Designing a nanobody against an OB-fold protein from Eggerthella

This site on an OB-fold protein from Eggerthella poses a mixed chemical problem. Acidic side chains lie close to aromatic and aliphatic ones, so a binder has to cover oily surface while leaving charged and polar groups with partners, whether its own residues or water.

Target sequence, possibly one domain of the protein: MVYHAWKYDDPSLSYNSYTVADLLNELEGNAMRAKDAHKNELVQLKGYIAGFDASGSYVTVGTSDRWSFDDVRCDIETDEQKAILSDHSVGDYICLQGKITMVGELLGYSMDIHRIL

Starting nanobody: QVQLVESGGGVVQPGRSLRLSCAASGSISYLRLMGWYRQAPGKQRELVASIKSGDGKTNYADSVKGRFTISRDNSKNTMYLQMNSLKPEDTAVYYCYALVLVFASAYSYQKVLYWGQGTQVTVSS

Predicted structure:
Amino acid sequence: MVYHAWKYDDPSLSYNSYTVADLLNELEGNAMRAKDAHKNELVQLKGYIAGFDASGSYVTVGTSDRWSFDDVRCDIETDEQKAILSDHSVGDYICLQGKITMVGELLGYSMDIHRIL
Amino acid sequence: QVQLVESGGGVVQPGRSLRLSCAASGSISYLRLMGWYRQAPGKQRELVASIKSGDGKTNYADSVKGRFTISRDNSKNTMYLQMNSLKPEDTAVYYCYALVLVFASAYSYQKVLYWGQGTQVTVSS
Repeated sequence: MVYHAWKYDDPSLSYNSYTVADLLNELEGNAMRAKDAHKNELVQLKGYIAGFDASGSYVTVGTSDRWSFDDVRCDIETDEQKAILSDHSVGDYICLQGKITMVGELLGYSMDIHRIL
Repeated sequence: QVQLVESGGGVVQPGRSLRLSCAASGSISYLRLMGWYRQAPGKQRELVASIKSGDGKTNYADSVKGRFTISRDNSKNTMYLQMNSLKPEDTAVYYCYALVLVFASAYSYQKVLYWGQGTQVTVSS
């Protein structure tokens, strides 16, 4: 397997770091402001895997409260990402980089995964 | 599949009360959250109130806090919105919604959002 030095290959890319709890608190506080701040933002998301889509299209990443189901939908974009995630389990701590694609009061956050760290 | 049917809308004078109902039916896996959105002509849809199934935690829009109360009757699969001290600015179509978790396994689920058809509430003299 060849390592890719993505961060050093394009130093103009900057990913702002958040936990899932940070993002959920902002959404609960003011959904309009959360949308203005985070839609299309490049983020590094930290949290706990809450679930896996059976078809392999996405995973959900939540807080340490596994049963809250307050989480971020993280869309799987490549077969490589799918392979990496298939070796994980619910409850694993995970760090992802990607782009937030949706911010809504009802369905919460969605993002496209760029890489799994 | 889940169906949501609203009732209780109508025309009332300012200061009066209405009670909206939303009956849920169908194949309901896990009902995570129910609530009400409203949309007035020319405005974006606005969250009014929500209630979580697990802990019963409620949330309200600032514009309705203290006047509206959301509640749930688990025995009838029905949710209610008690709307007191109604104002002309409460005039809108009110939509019931439900967020359902659909599990393929203990570790695999989807969030599915269902909407009712809406019920008109008009507050005018």

All structures and binding effects described here come from computer prediction, and none is measured in a laboratory. Residues are numbered sequentially along each chain, without an antibody numbering scheme. Changes are always in the binder, and each mutant is made from and compared with the template, the best design so far.

In the starting model, the binder's CDR3 runs along the target strand carrying F52 and surrounds target F69. Binder R32, K52, K57 and K111 form salt bridges with target acids, while framework residues help cover target E105 and L106.

1. What does A106N/Y107E/S108Y/K111Y, all in CDR3, do? Prediction: The combination is harmful, and no reliable binding arrangement emerges. In the template, binder A106, Y107 and S108 hydrogen-bond with target R66, F52 and A54, and Y107 touches target V90. Binder K111 bonds to the target F69 backbone and pairs with D71. Tyrosine cannot keep that salt bridge, and glutamate is a poor partner for valine. Either could matter, but the changes cannot be judged separately.

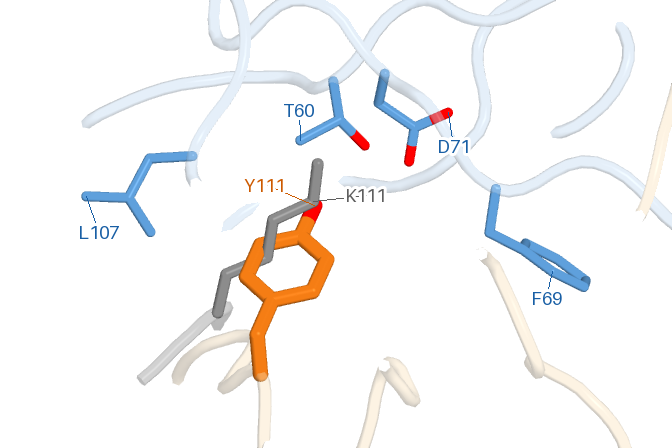
K111Y is shown near target T60, F69, D71 and L107, with the old side chain gray, the new one orange and target residues blue. Dashes in these pictures mark polar contacts in a single prediction; the text counts only contacts that most of the models share.

2. How does Y109N in CDR3 fare? Prediction: The effect is negative, and the model cannot place the binder with confidence. The tyrosine lies against target G51 and F69 and hydrogen-bonds to T60 and D71, while its backbone bonds to target Y58. Asparagine is polar too, but probably too short to reach the same partners and too small to replace the ring.

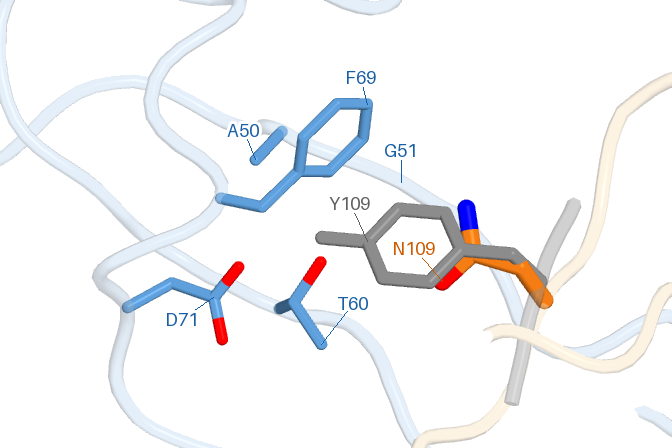
Y109N, laid onto the template's pose, is shown with target A50, G51, T60, F69 and D71.

3. What follows from L101M in CDR3? Prediction: The change is harmless but brings no clear gain, so the template stays. Methionine touches target F69 as leucine does, although binder Y109 loses its contact with target G51. Two hydrophobic side chains of similar size seem to serve about equally here.

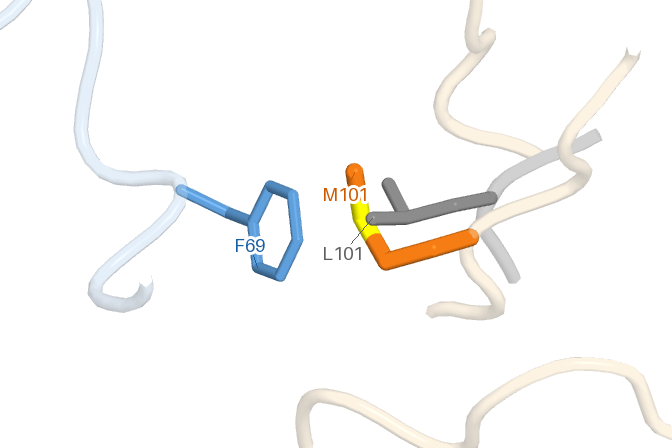
L101M is shown beside target F69.

4. What about R32Y/L99I/A106N/Y109N, spanning CDR1 and CDR3? Prediction: This mutant is worse than the template and has no dependable pose. Binder R32 in the template touches target F69, bonds to the S68 backbone and pairs with D70. Binder L99 only grazes target L106 and L107, and the A106 backbone bonds to target R66. Y109N is unfavorable alone and may account for the result, so little can be learned about the other changes.

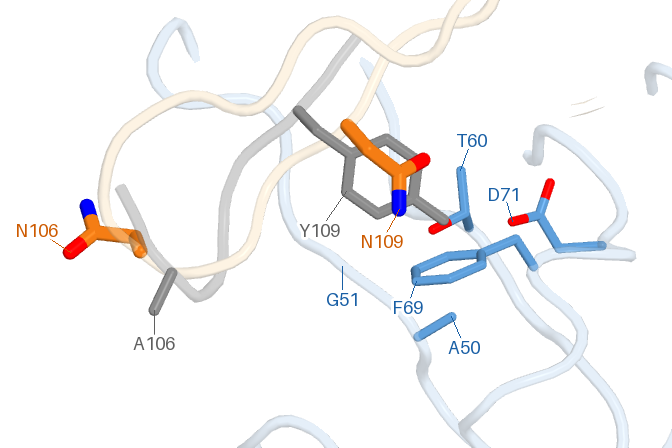
Y109N and A106N are shown with target A50, G51, T60, F69 and D71.

5. What is the effect of R32T/K52R/F103L/Y109T, which touches all three CDRs? Prediction: It is negative, with the binder's placement left uncertain. In the template, binder R32, F103 and Y109 all contact target F69, and each is replaced by something smaller. Arginine keeps the charge with which binder K52 meets target D70, but threonine at 32 does not. Thinner cover over F69 and the loss of the tyrosine's hydrogen bonds are plausible causes, though neither is isolated.

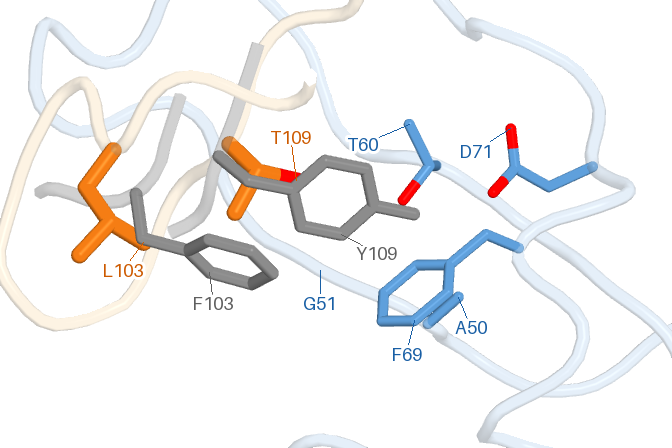
Y109T and F103L, laid onto the template's pose, are shown with target A50, G51, T60, F69 and D71.

6. How does S53A/Y107I, in CDR2 and CDR3, compare? Prediction: The pair is helpful and becomes the template. Binder position 53 has no lasting target contact before or after. I107 keeps the tyrosine's backbone hydrogen bond with target F52 and its contact with V90, while binder K52 loses its salt bridge to target D70. A compact aliphatic side chain may sit better against valine, but the contacts do not explain the gain, and either change could contribute.

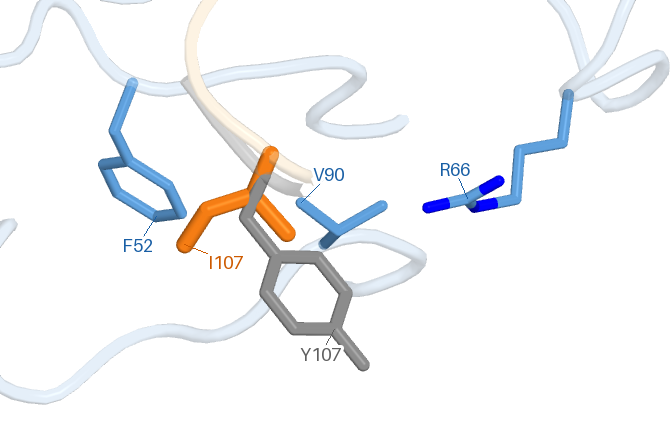
Y107I is shown with target F52, R66 and V90.

7. What does I28L/R32V in CDR1 do? Prediction: It is very harmful, leaving no trustworthy model of the complex. Binder I28 makes no regular contact with the target, whereas R32 bonds to the target S68 backbone and pairs with D70. Valine can do neither. That loss may matter in this template, where binder K52 has let go of D70, but I28L could also disturb the loop's shape.

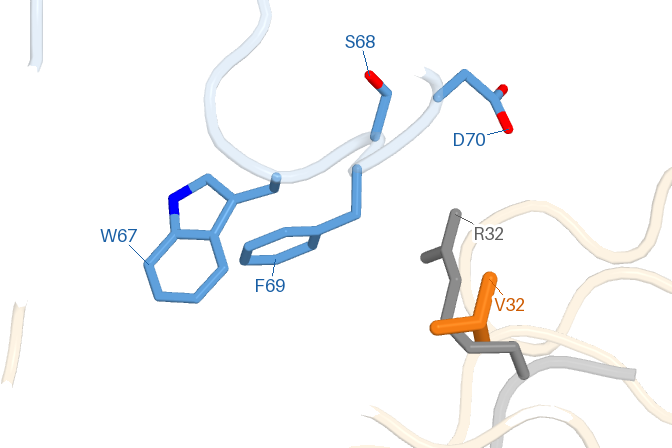
R32V is shown with target W67, S68, F69 and D70.

8. What happens with L101A in CDR3? Prediction: The effect is strongly positive, and this mutant becomes the template. Alanine still touches target F69. In addition, binder Y30 now rests against target W67 and F69, and binder R32 gains a hydrogen bond to the F69 backbone. The small side chain probably makes room for CDR1 to close in, which would also explain why the bulkier methionine offers no advantage over leucine.

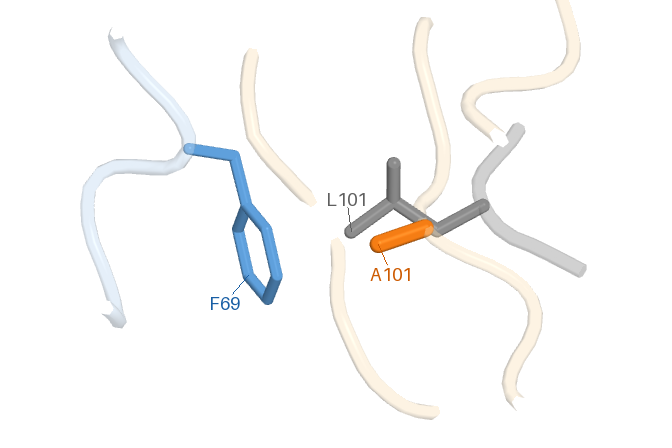
L101A is shown beside target F69.

9. How does N59R/Y109F, in CDR2 and CDR3, fare? Prediction: The pair is very harmful, and the binder finds no convincing position. Binder N59 only brushes target E28. Y109 in this template covers target A50, G51, T60 and F69 and hydrogen-bonds to T60 and D71. Phenylalanine keeps the ring but lacks the hydroxyl, so it may leave those polar groups unsatisfied. This fits the other replacements at 109, although the long new arginine could share the blame.

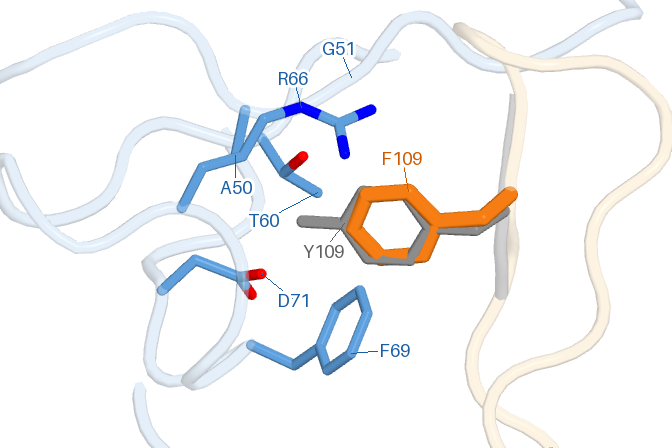
Y109F is shown with target A50, G51, T60, R66, F69 and D71.

10. What comes of K52Q/L113F, in CDR2 and CDR3? Prediction: The effect is strongly negative, with no pose that can be trusted. In the current template, binder K52 bridges target E28 and D70, and binder L113 lies against target L106. Glutamine removes a positive charge between two acids, while phenylalanine may crowd a leucine-to-leucine contact. The mutant does not distinguish these explanations.

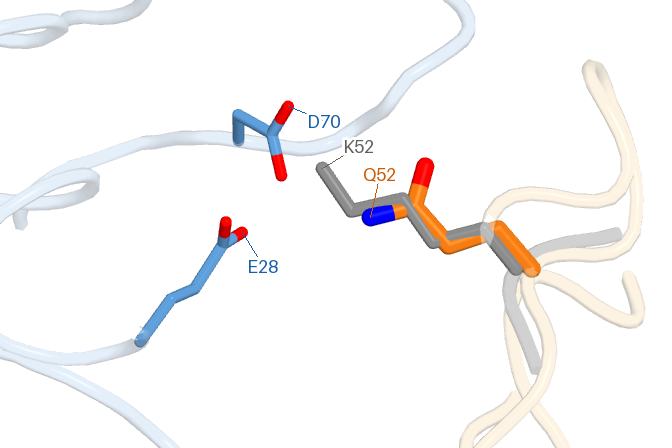
K52Q, laid onto the template's pose, is shown with target E28 and D70.

11. What does Y30F/I107W, in CDR1 and CDR3, do? Prediction: This mutant falls far below the template. Binder F30 keeps the contacts with target W67 and F69. W107 keeps the backbone bond with target F52 and still touches V90, but loses isoleucine's packing against F52. Binder S108 trades packing against target A54 for a hydrogen bond to its backbone, and binder Y109 loses target G51. The losses cluster around the tryptophan, suggesting that its bulk unsettles this stretch of CDR3.

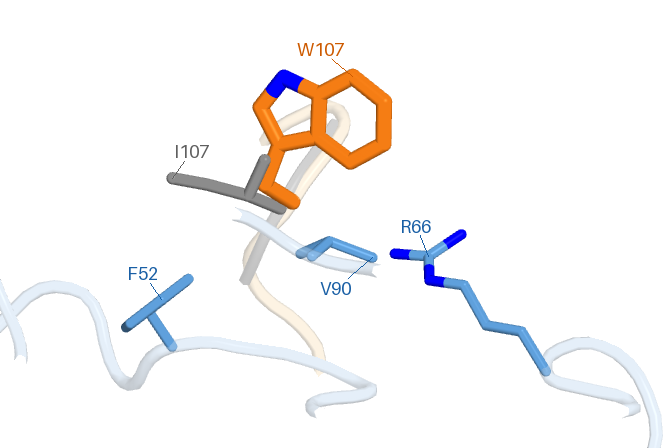
I107W is shown with target F52, R66 and V90.

12. And I107F alone, in CDR3? Prediction: The change is harmful. Like tryptophan, phenylalanine keeps the backbone bond and the contact with target V90 but gives up packing against target F52. Binder S108 makes the same trade at target A54. Since this change stands alone, it supports the inference that branched isoleucine fits here better than an aromatic ring.

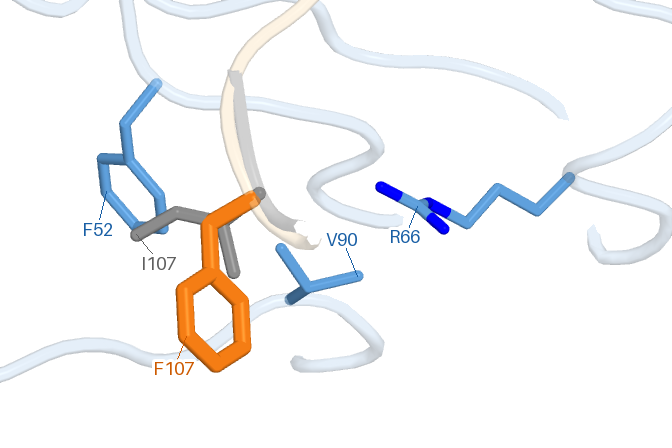
I107F is shown with target F52, R66 and V90.

13. What is the result of Y30H/Y97K, in CDR1 and CDR3? Prediction: The effect is large and negative, and the binder shifts on the target. Binder H30 loses the tyrosine's contacts with target W67 and F69. Binder position 97 leaves target L106 and, as lysine, touches F69. The hydrogen bond from binder Y37 to target E105 disappears, as do the salt bridges from binder K52 and K57 to target D70 and E28. Both new side chains are more polar, and probably suit these hydrophobic patches less well, but their shares are unknown.

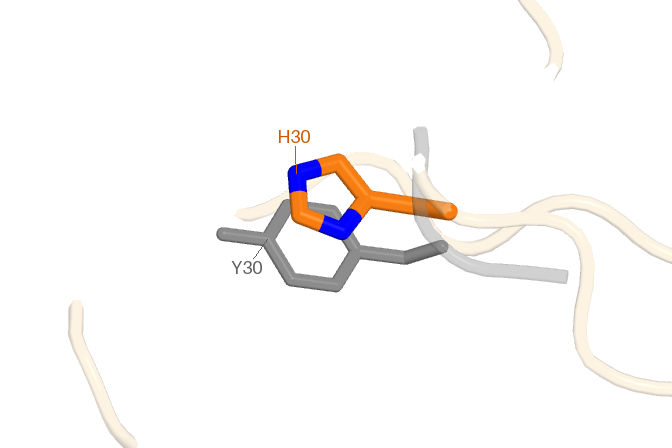
Y30H is shown with the old binder laid onto the new pose and no target residue close enough to draw.

14. How does S29D/R32V/G54K/Q110R, spread over all three CDRs, compare? Prediction: The combination is helpful and becomes the template. Binder K54 forms a salt bridge with target D65, where glycine has no steady contact. V32 still touches target F69, but gives up arginine's bond to that residue's backbone and its salt bridge with D70. Binder position 29 stays off the interface, and 110 only skims target Y58 before and after. The new charge pair may drive the gain, though it is not tested alone. R32V also appears in the unfavorable mutant 7, so its effect may depend on its surroundings, or I28L may be responsible there.

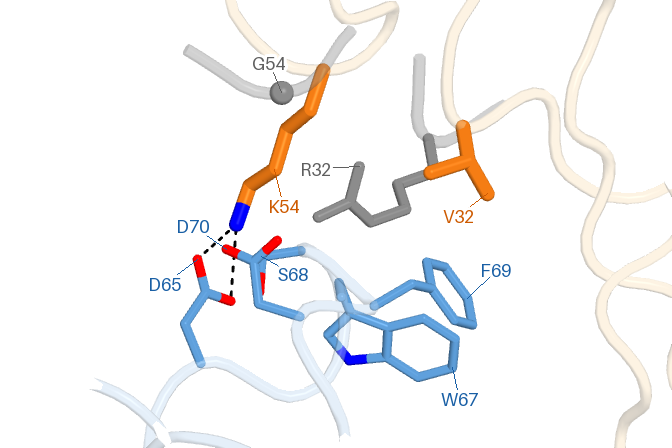
R32V and G54K are shown with target D65, W67, S68, F69 and D70.

15. What does Y30F/L33F in CDR1 do? Prediction: The pair is harmless, with no clear benefit, and the template is kept. Binder F30 covers target W67 and F69 as tyrosine does, and binder position 33 has only marginal contact with target L106 either way. The hydroxyl at 30 appears dispensable, which points further to I107W as the problem in mutant 11.

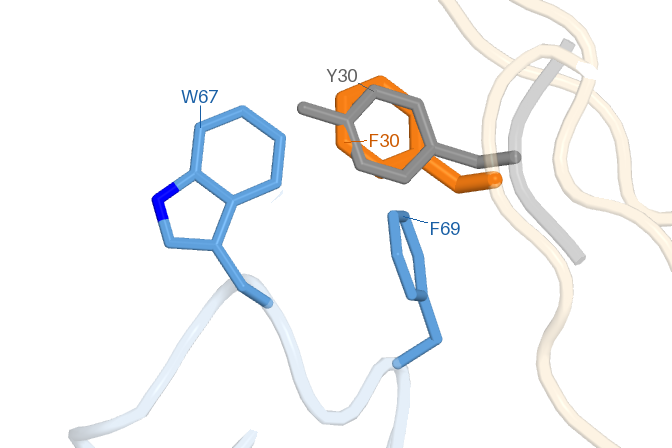
Y30F is shown with target W67 and F69.

The best design overall is mutant 14, which carries S29D/R32V/S53A/G54K/L101A/Y107I/Q110R. It is predicted to be far better than the start, and its interface is modelled with confidence.

Final nanobody: QVQLVESGGGVVQPGRSLRLSCAASGSIDYLVLMGWYRQAPGKQRELVASIKAKDGKTNYADSVKGRFTISRDNSKNTMYLQMNSLKPEDTAVYYCYALVAVFASAISYRKVLYWGQGTQVTVSS

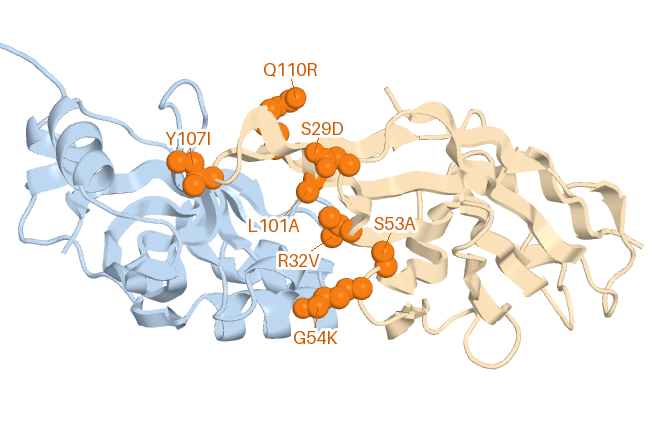
The final complex is shown with the target pale blue, the binder pale orange and side chains that differ from the start as orange spheres.

For this target, the predictions favor close hydrophobic cover around F69 and W67, with an aromatic ring at binder 30, F103 nearby and a small residue at 101. Along the target strands, they favor tyrosine at binder 109, combining a ring with hydrogen bonds to target T60 and D71, and isoleucine at 107 against target F52 and V90. The best model meets target D70, D65, E28 and D71 with lysines at binder 52, 54, 57 and 111, and covers target L106 with binder Y37, Y97, L113 and W115, though none of these is tested singly. Arginine at binder 32 is not essential in that design.

The predictions argue against replacing binder Y109, keeping a bulky residue at 101 or putting an aromatic ring at 107. More tentatively, because the evidence comes from combined changes, they discourage removing the charge at binder 52 or 111 and putting more polar side chains at 30 and 97.